Edits to a nanobody against Immunity protein 17

One glutamate stands out at this site on Immunity protein 17 from Chryseobacterium, because an arginine, a lysine and an aspartate of the binder all gather around it. The binder is a nanobody of 126 residues. Its structures, and every judgment of whether an edit helps or harms binding, are computed rather than measured.

Target sequence: MGIFEVIFQIIFTTLIGNNIYYLVRKIIGDKRSYKEIINSEKEDGWRYGTGMFVMFAFVIFLVKCTS

Starting design: QVQLVETGGGLVQPGGSLRLSCTASGFFFIYRIMNWVRQAPGKGLEWLSGIFTLDGDSYYADSVKGRFTISRDNAKNTLYLQMNSLQPDDTAVYFCAKSNGNGDYDPGDIGGLDYWGQGTQVTVSS

Computed backbone of the complex, before any changes:
């Protein structure tokens, strides 16, 4: 897997996670706007991790529903 | 490492147009707030415009609103500034700069810009 494909996969996965991560932050009392949270470089990893969790959960759901 | 490289500066006649580019690397450009700032000879820094690269939402200083247009191409990690109706007082070094993401986003706050390019000279003269 080339370096550009890895970078693209990370960006795409983080796109999936952005909205869920934002909602979680608001539930726990984070006052920052959507743009402020997305712009935060320190939290790129957390938004990526959220995206991975959502994708994994969706795959498990599909497997359960089709077996 | 973060790198920002401005290109497209040069000499242009009053009333002319010029398009600046800023190529970015070393960070996830699509998730950032990117800015243009200029410094005229013997003057301080003046924030011009900012864009949230994900959705393209843009902000402008009143001094350039209607004449300058900020845009980006996320596939090329490139920020643009289209400058129209240029006048001699637009002569400056133009910088692209990245917001630092450390709290509330405040358009126009240059203190919140952590990485800057080297700048490109724009000269408007007859």
């Amino acid at each position: 897997m080339g370096i550009f494909e890895v970078i693209f996969q990370i960006i795409f996965t983080t796109l999936i996670g952005n909205n869920i991560y934002y909602l979680v932050r608001k539930i726990i009392g984070d006052k920052r706007s959507y743009k402020e949270i997305i712009n935060s470089e320190k939290e790129d990893g957390w938004r990526y991790g959220t995206g991975m969790f959502v994708m994994f959960a969706f795959v498990i759901f599909l497997v359960k529903c089709t077996s | 490492q973060v790198q920002l490289v401005e290109t497209g500066g040069g000499l242009v006649q009053p009333g002319g147009s010029l398009r600046l580019s800023c190529t970015a690397s070393g960070f996830f450009f699509i998730y950032r707030i990117m800015n243009w700032v200029r410094q005229a000879p013997g003057k301080g820094l003046e924030w011009l415009s900012g864009i949230f690269t994900l959705d393209g939402d843009s902000y402008y200083a009143d001094s350039v609103k209607g004449r300058f247009t900020i845009s980006r191409d996320n596939a090329k990690n490139t920020l643009y500034l289209q400058m129209n109706s240029l006048q001699p007082d637009d002569t400056a070094v133009y910088f692209c700069a990245k917001s630092n993401g450390n709290g509330d986003y405040d358009p126009g706050d240059i203190g919140g810009l952590d990485y800057w390019g080297q700048g490109t000279q724009v000269t408007v003269s007859s």

Numbering runs sequentially along each chain and follows no antibody scheme. The glutamate is target E41, and its neighbours are binder R32 in CDR1 and K98 and D114 in CDR3. Elsewhere, CDR1 covers a largely nonpolar helical patch made of target I10, I11, T14 and L15. CDR2 meets target Y34, K35 and I38 on another helix, which also presents N39 to CDR1 and E36 to CDR3.

1. The edit F52->Q replaces a CDR2 phenylalanine that rests against target Y34, K35 and I38. If the binder takes it on, its engagement with the target is predicted to be impaired. The variant has no reliable placement, so there are no new contacts to read. A flexible, polar glutamine is probably a poor substitute for a ring lying on those side chains.

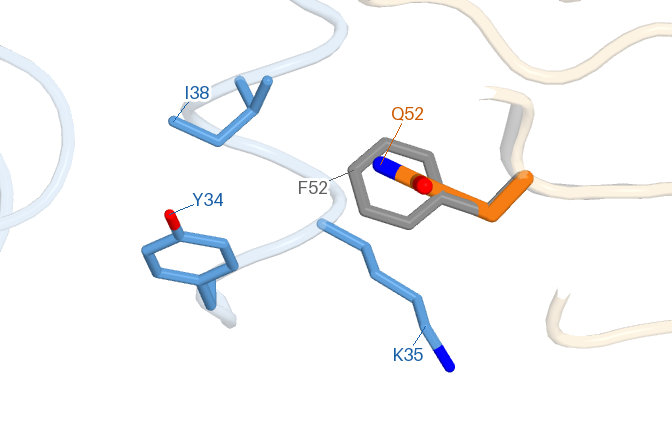
F52->Q beside target Y34, K35 and I38, with the old side chain gray, the new one orange and the target's residues blue. Each close-up shows one of several predicted models, with close polar atoms joined by dashes; only those that persist from model to model count as bonds in the text.

2. Next comes Y31->T + D104->Q. Binder Y31 in CDR1 lies against target T14, L15 and I38 and hydrogen-bonds to the backbone of I11 and L15, while binder D104 in CDR3 sits near the like-charged target E36. The computed verdict is a loss, with no dependable pose. I suspect threonine is too small to cover what the ring covers, but the two edits cannot be separated here.

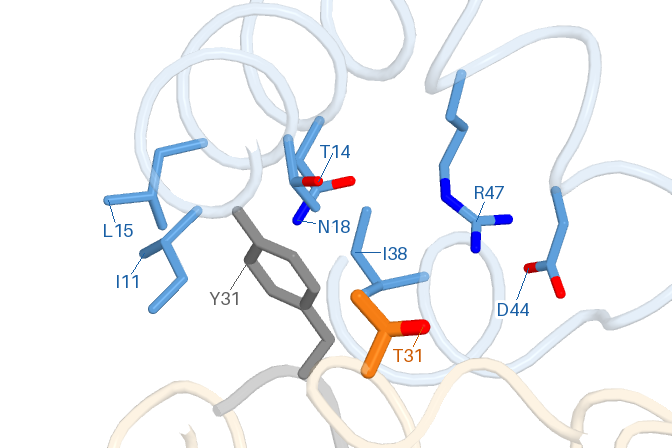
Y31->T among target I11, T14, L15 and I38.

3. In I33->H + L54->I, binder I33 in CDR1 touches target N39 and hydrogen-bonds to it through its own backbone, whereas L54 in CDR2 only grazes target L15, N18, Y34 and I38. Modelled engagement of the target wanes. The resulting geometry is uncertain. Histidine may fit poorly beside N39, though the altered branching at position 54 could also contribute.

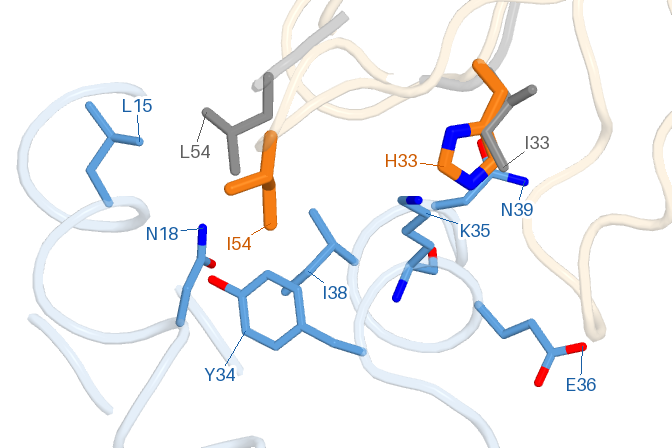
I33->H + L54->I with target L15, N18, Y34, I38 and N39.

4. K98->S replaces the CDR3 lysine that forms a salt bridge with target E41. The predicted interface after this edit is less stable. No trustworthy pose emerges, but serine has neither the charge nor the reach of lysine, so losing the bridge is the natural explanation. It might also leave binder D114 facing E41 with less positive charge to offset the repulsion.

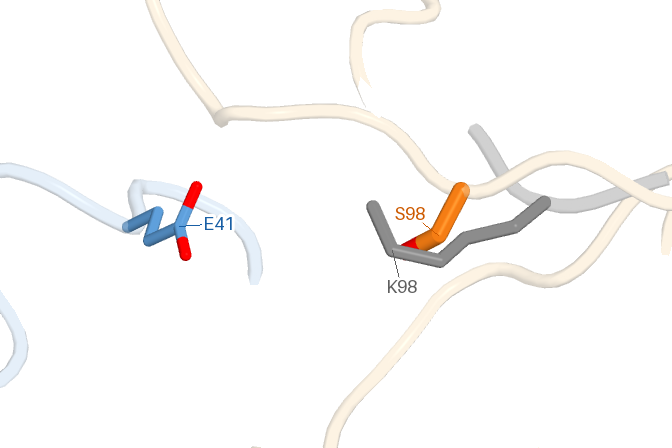
K98->S beside target E41.

5. F52->W puts a larger ring at the CDR2 position that contacts target Y34, K35 and I38. Predicted affinity for the target worsens, and the binder cannot be placed with confidence. Being aromatic is apparently insufficient here; the indole may be too bulky for the space that phenylalanine occupies.

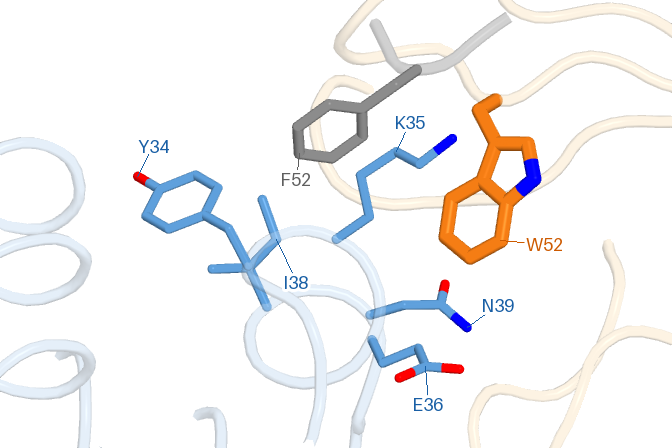
F52->W with target Y34, K35, E36, I38 and N39.

6. Consider D55->K, a charge reversal at a CDR2 residue that only brushes target K35. Relative to the best design so far, still the starting one, predicted affinity is greatly lowered. There is no convincing pose, and so faint a contact does not explain so large a loss. Repulsion between the new lysine and K35 is one possibility, and a change in the shape of the loop is another.

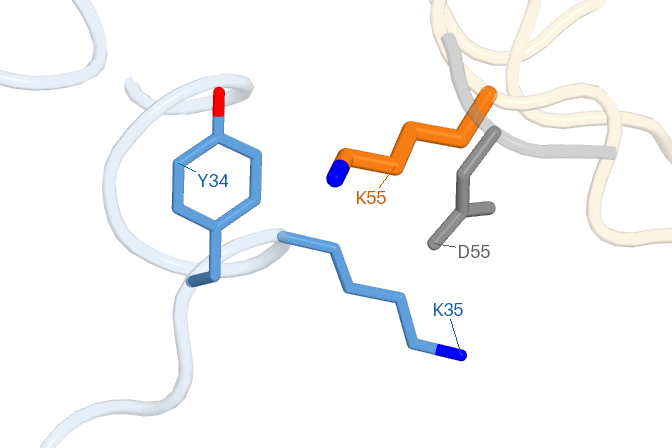
D55->K near target Y34 and K35.

7. R32->H alters the CDR1 arginine, which forms salt bridges with target E41 and D44, hydrogen-bonds to the backbone of I38 and leans on N39 and E41, with the positive R47 nearby. With this edit, engagement is expected to be severely impaired. The variant finds no well-defined position. Histidine is shorter and mostly neutral, so it presumably cannot serve both acids and the backbone as arginine does.

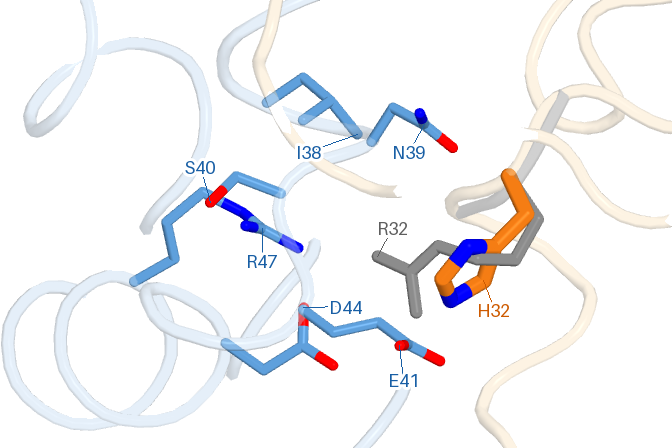
R32->H among target I38, N39, E41, D44 and R47.

8. N100->Y enlarges a CDR3 asparagine that makes only glancing contact with target N39. The prediction comes back as a loss. Without a reliable pose the cause stays open, although a large ring may be hard to accommodate where this loop approaches the target.

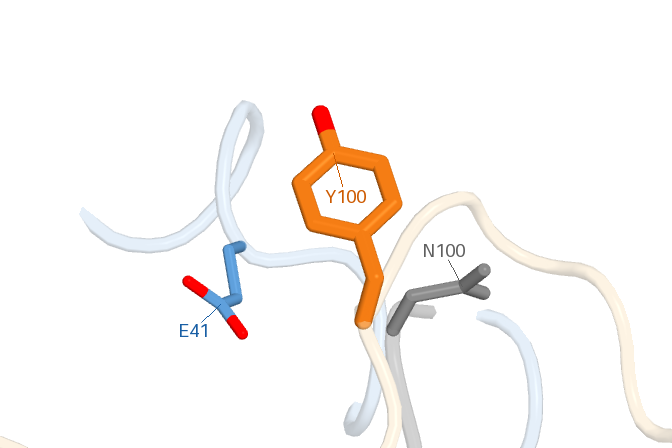
N100->Y near target E41.

9. F52->Y adds just a hydroxyl to the binder ring that lies on target Y34, K35 and I38. Computed engagement weakens, and the arrangement of the complex is uncertain. Glutamine, tryptophan and tyrosine have now all fallen short, which suggests that this spot suits both the size and the wholly nonpolar character of phenylalanine.

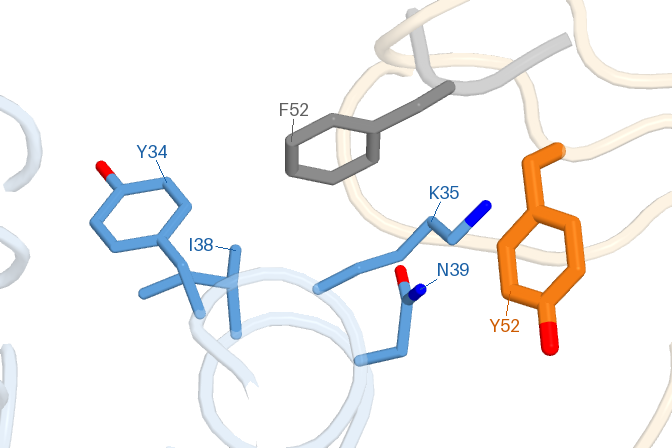
F52->Y with target Y34, K35, I38 and N39.

10. R32->Y + D104->Y replaces both the binder arginine that bridges target E41 and D44 and the binder aspartate near target E36. The interface is predicted to be far less stable, and no credible pose is available. Given variant 7, removal of the arginine is the likelier cause, though this pair alone cannot establish that.

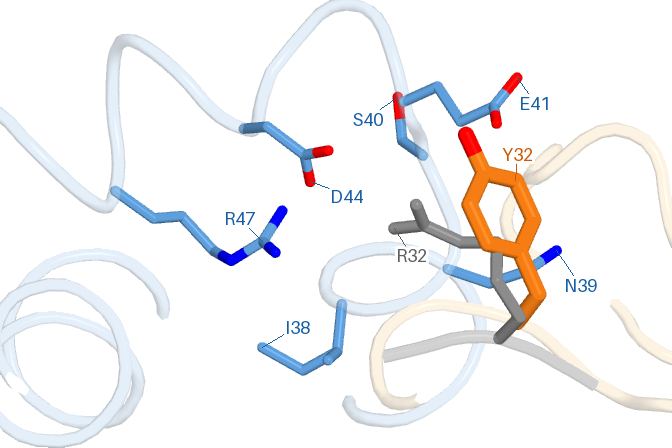
R32->Y among target I38, N39, E41, D44 and R47.

11. D104->Y now comes alone, changing the CDR3 acid beside target E36 while the binder keeps its arginine. Predicted affinity improves, and this becomes the best design so far. The new tyrosine rests against the target's own R32, a different residue from binder R32. The gain plausibly comes from removing a repulsion between acids, adding packing surface, or both. It also points to the arginine edit as the source of the loss in variant 10.

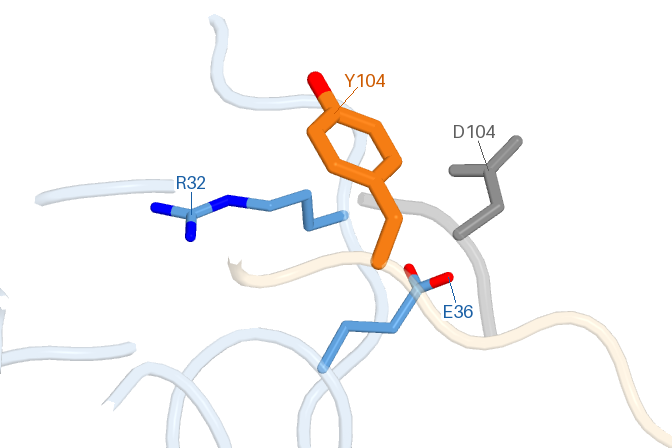
D104->Y with target R32 and E36.

12. Take S99->T + N100->S, made with Y104 in place. In this background binder S99 scarcely reaches target N39, while the backbone of binder N100 hydrogen-bonds to it. Computed affinity is raised over the best design so far, and both CDR3 edits are carried forward. T99 still only grazes N39, S100 keeps the backbone bond, and binder R32 no longer packs against N39. These contacts do not explain the gain. The pair may favor a suitable loop shape, but neither edit can be credited alone.

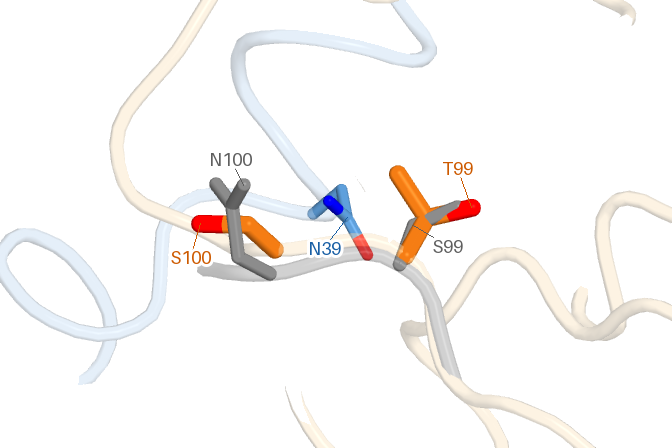
S99->T + N100->S beside target N39.

13. Y31->F removes the hydroxyl from the CDR1 tyrosine, which now contacts target I11, T14, L15 and I38 and hydrogen-bonds to the backbone of I11 and L15. If the binder adopts it, engagement is predicted to be enhanced, so the edit is kept. F31 retains all four packing partners and gives up the hydrogen bonds. The ring seems to be what matters, and on this greasy patch the bonds may not repay the cost of stripping water from a hydroxyl.

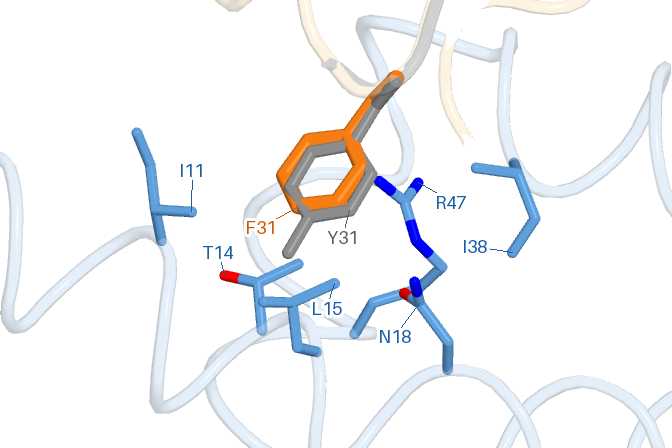
Y31->F among target I11, T14, L15 and I38.

14. G101->T gives a side chain to a CDR3 glycine that skims target N39, S40 and E41. The modelled result is a loss, so glycine stays. T101 does pack against S40 and E41, and binder D114 is no longer close to E41. Both changes look helpful, so the contacts fail to account for the outcome. The loop may need a backbone conformation that is easy for glycine and awkward for a branched residue.

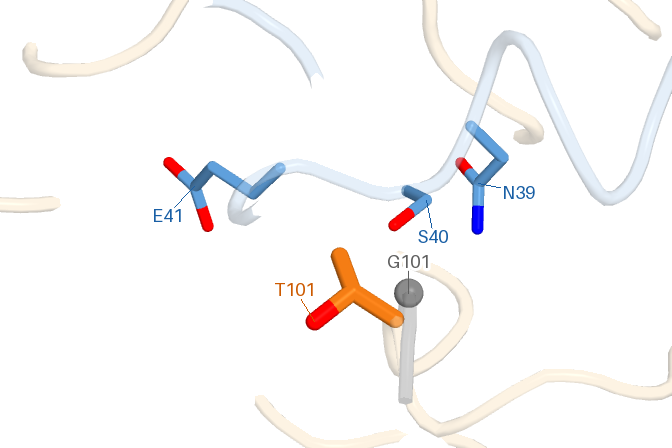
G101->T beside target N39, S40 and E41.

15. F31->D + R32->H changes adjacent CDR1 residues: the ring on target I11, T14, L15 and I38, and the arginine paired with target E41 and D44. The computed interface is much less stable, with no dependable placement. R32->H is already very damaging alone in variant 7, so the share due to aspartate is unknown, though a charge would be expected to suit that nonpolar surface poorly.

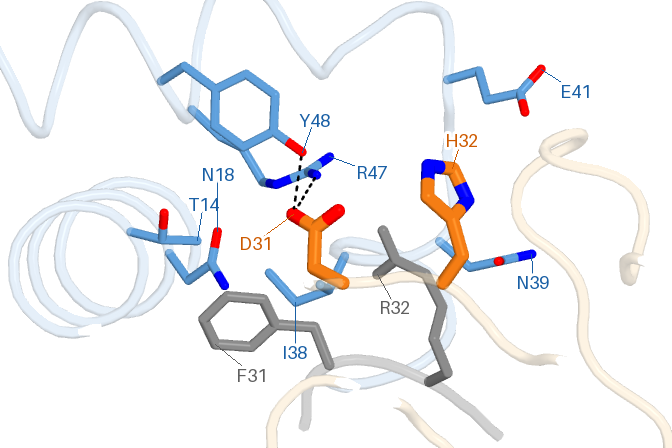
F31->D + R32->H with target T14, N18, I38, N39, E41 and R47.

16. T99->G strips the side chain from a CDR3 residue in marginal contact with target N39. Predicted affinity declines, and threonine is retained. G99 makes the same marginal contact, so the cause is not visible at the interface. A more flexible loop is a reasonable guess, and would fit the idea that threonine helps to hold CDR3 in shape.

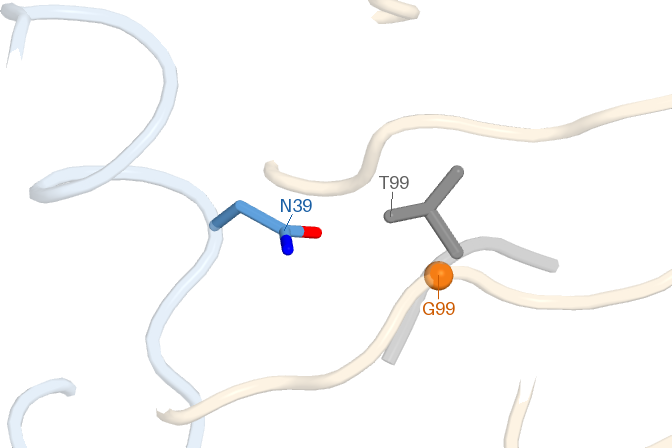
T99->G near target N39.

17. Consider L54->W, at the CDR2 leucine that lightly touches target L15, N18, Y34 and I38. Against the best design so far, expected affinity is lowered. W54 packs against all four and T14 as well, and hydrogen-bonds to Y34, while binder R32 regains its contact with target N39. However, binder F28 loses target I10 and I11, and binder F31 loses L15. The tryptophan appears to win its contacts at the expense of more valuable CDR1 packing.

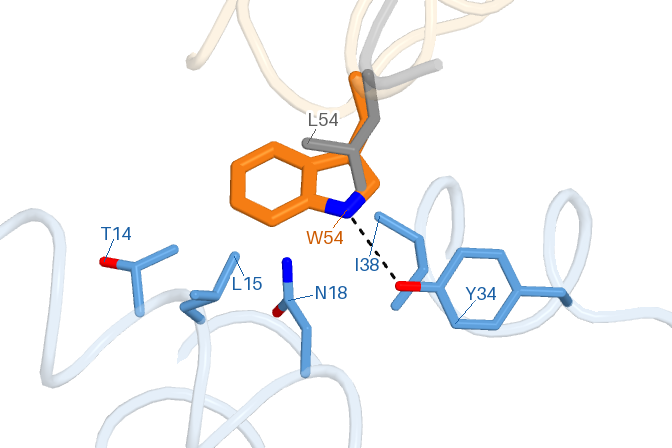
L54->W among target T14, L15, N18, Y34 and I38.

18. I33->S shrinks the CDR1 isoleucine that sits against target N39 and bonds to it through the binder's backbone. With this edit, engagement is predicted to be greatly impaired, and no reliable pose remains. Serine could in principle make the same backbone bond, so the isoleucine side chain probably matters, either for packing or for supporting the loop. The loss in variant 3, which includes histidine here, is consistent with that.

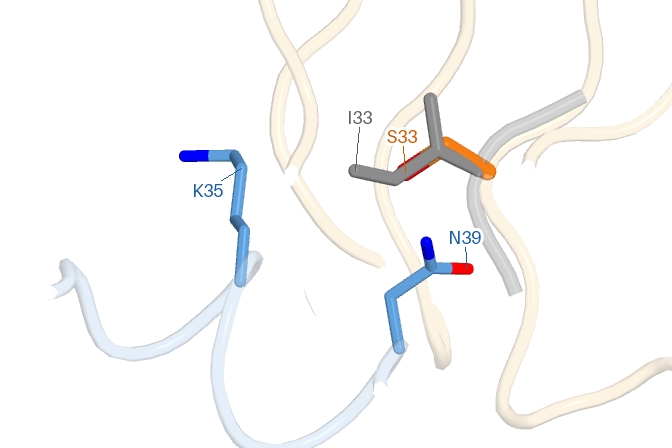
I33->S with target K35 and N39.

The best design overall is variant 13, which carries Y31->F + S99->T + N100->S + D104->Y. It is predicted to bind far better than the starting design, with moderate confidence in the modelled interface. In this model binder Y104 lies against target E36 instead of target R32, and binder Y59 also contacts target K35.

Final design: QVQLVETGGGLVQPGGSLRLSCTASGFFFIFRIMNWVRQAPGKGLEWLSGIFTLDGDSYYADSVKGRFTISRDNAKNTLYLQMNSLQPDDTAVYFCAKTSGNGYYDPGDIGGLDYWGQGTQVTVSS

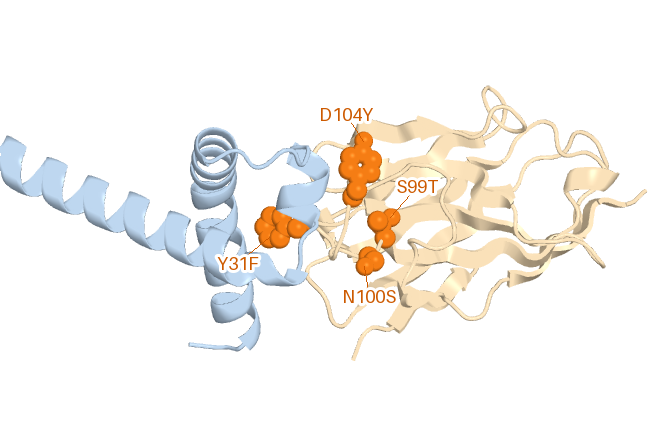
The whole final complex, with the target pale blue, the binder pale orange and the side chains that differ from the start as orange spheres.

The predictions favor a binder that meets this target's nonpolar surfaces with plain rings and its charges with opposite ones. Binder F28 and F31 cover the patch of target I10, I11, T14, L15 and I38, with phenylalanine preferred over tyrosine at position 31. Binder F52 suits target Y34, K35 and I38 better than any replacement tried, and I33 offers a branched, nonpolar side chain beside target N39. Long, positive side chains are favored at binder R32, facing target E41 and D44, and at K98, facing E41. Near target K35 the binder keeps two acids, D55 and the salt-bridging D57, although D57, like F28, is never varied.

In CDR3, the predictions favor tyrosine over aspartate at position 104 beside target E36, along with the compact run of T99, S100 and G101. Here the backbones of binder S100 and Y105 supply hydrogen bonds to target N39 and E36, respectively. The changes to avoid, on these predictions, are removing the binder's positive charge at 32 or 98, placing a lysine at 55, shrinking 33 or 99, and adding bulk at 52, 54, 100 or 101, even where a larger side chain makes more contacts of its own.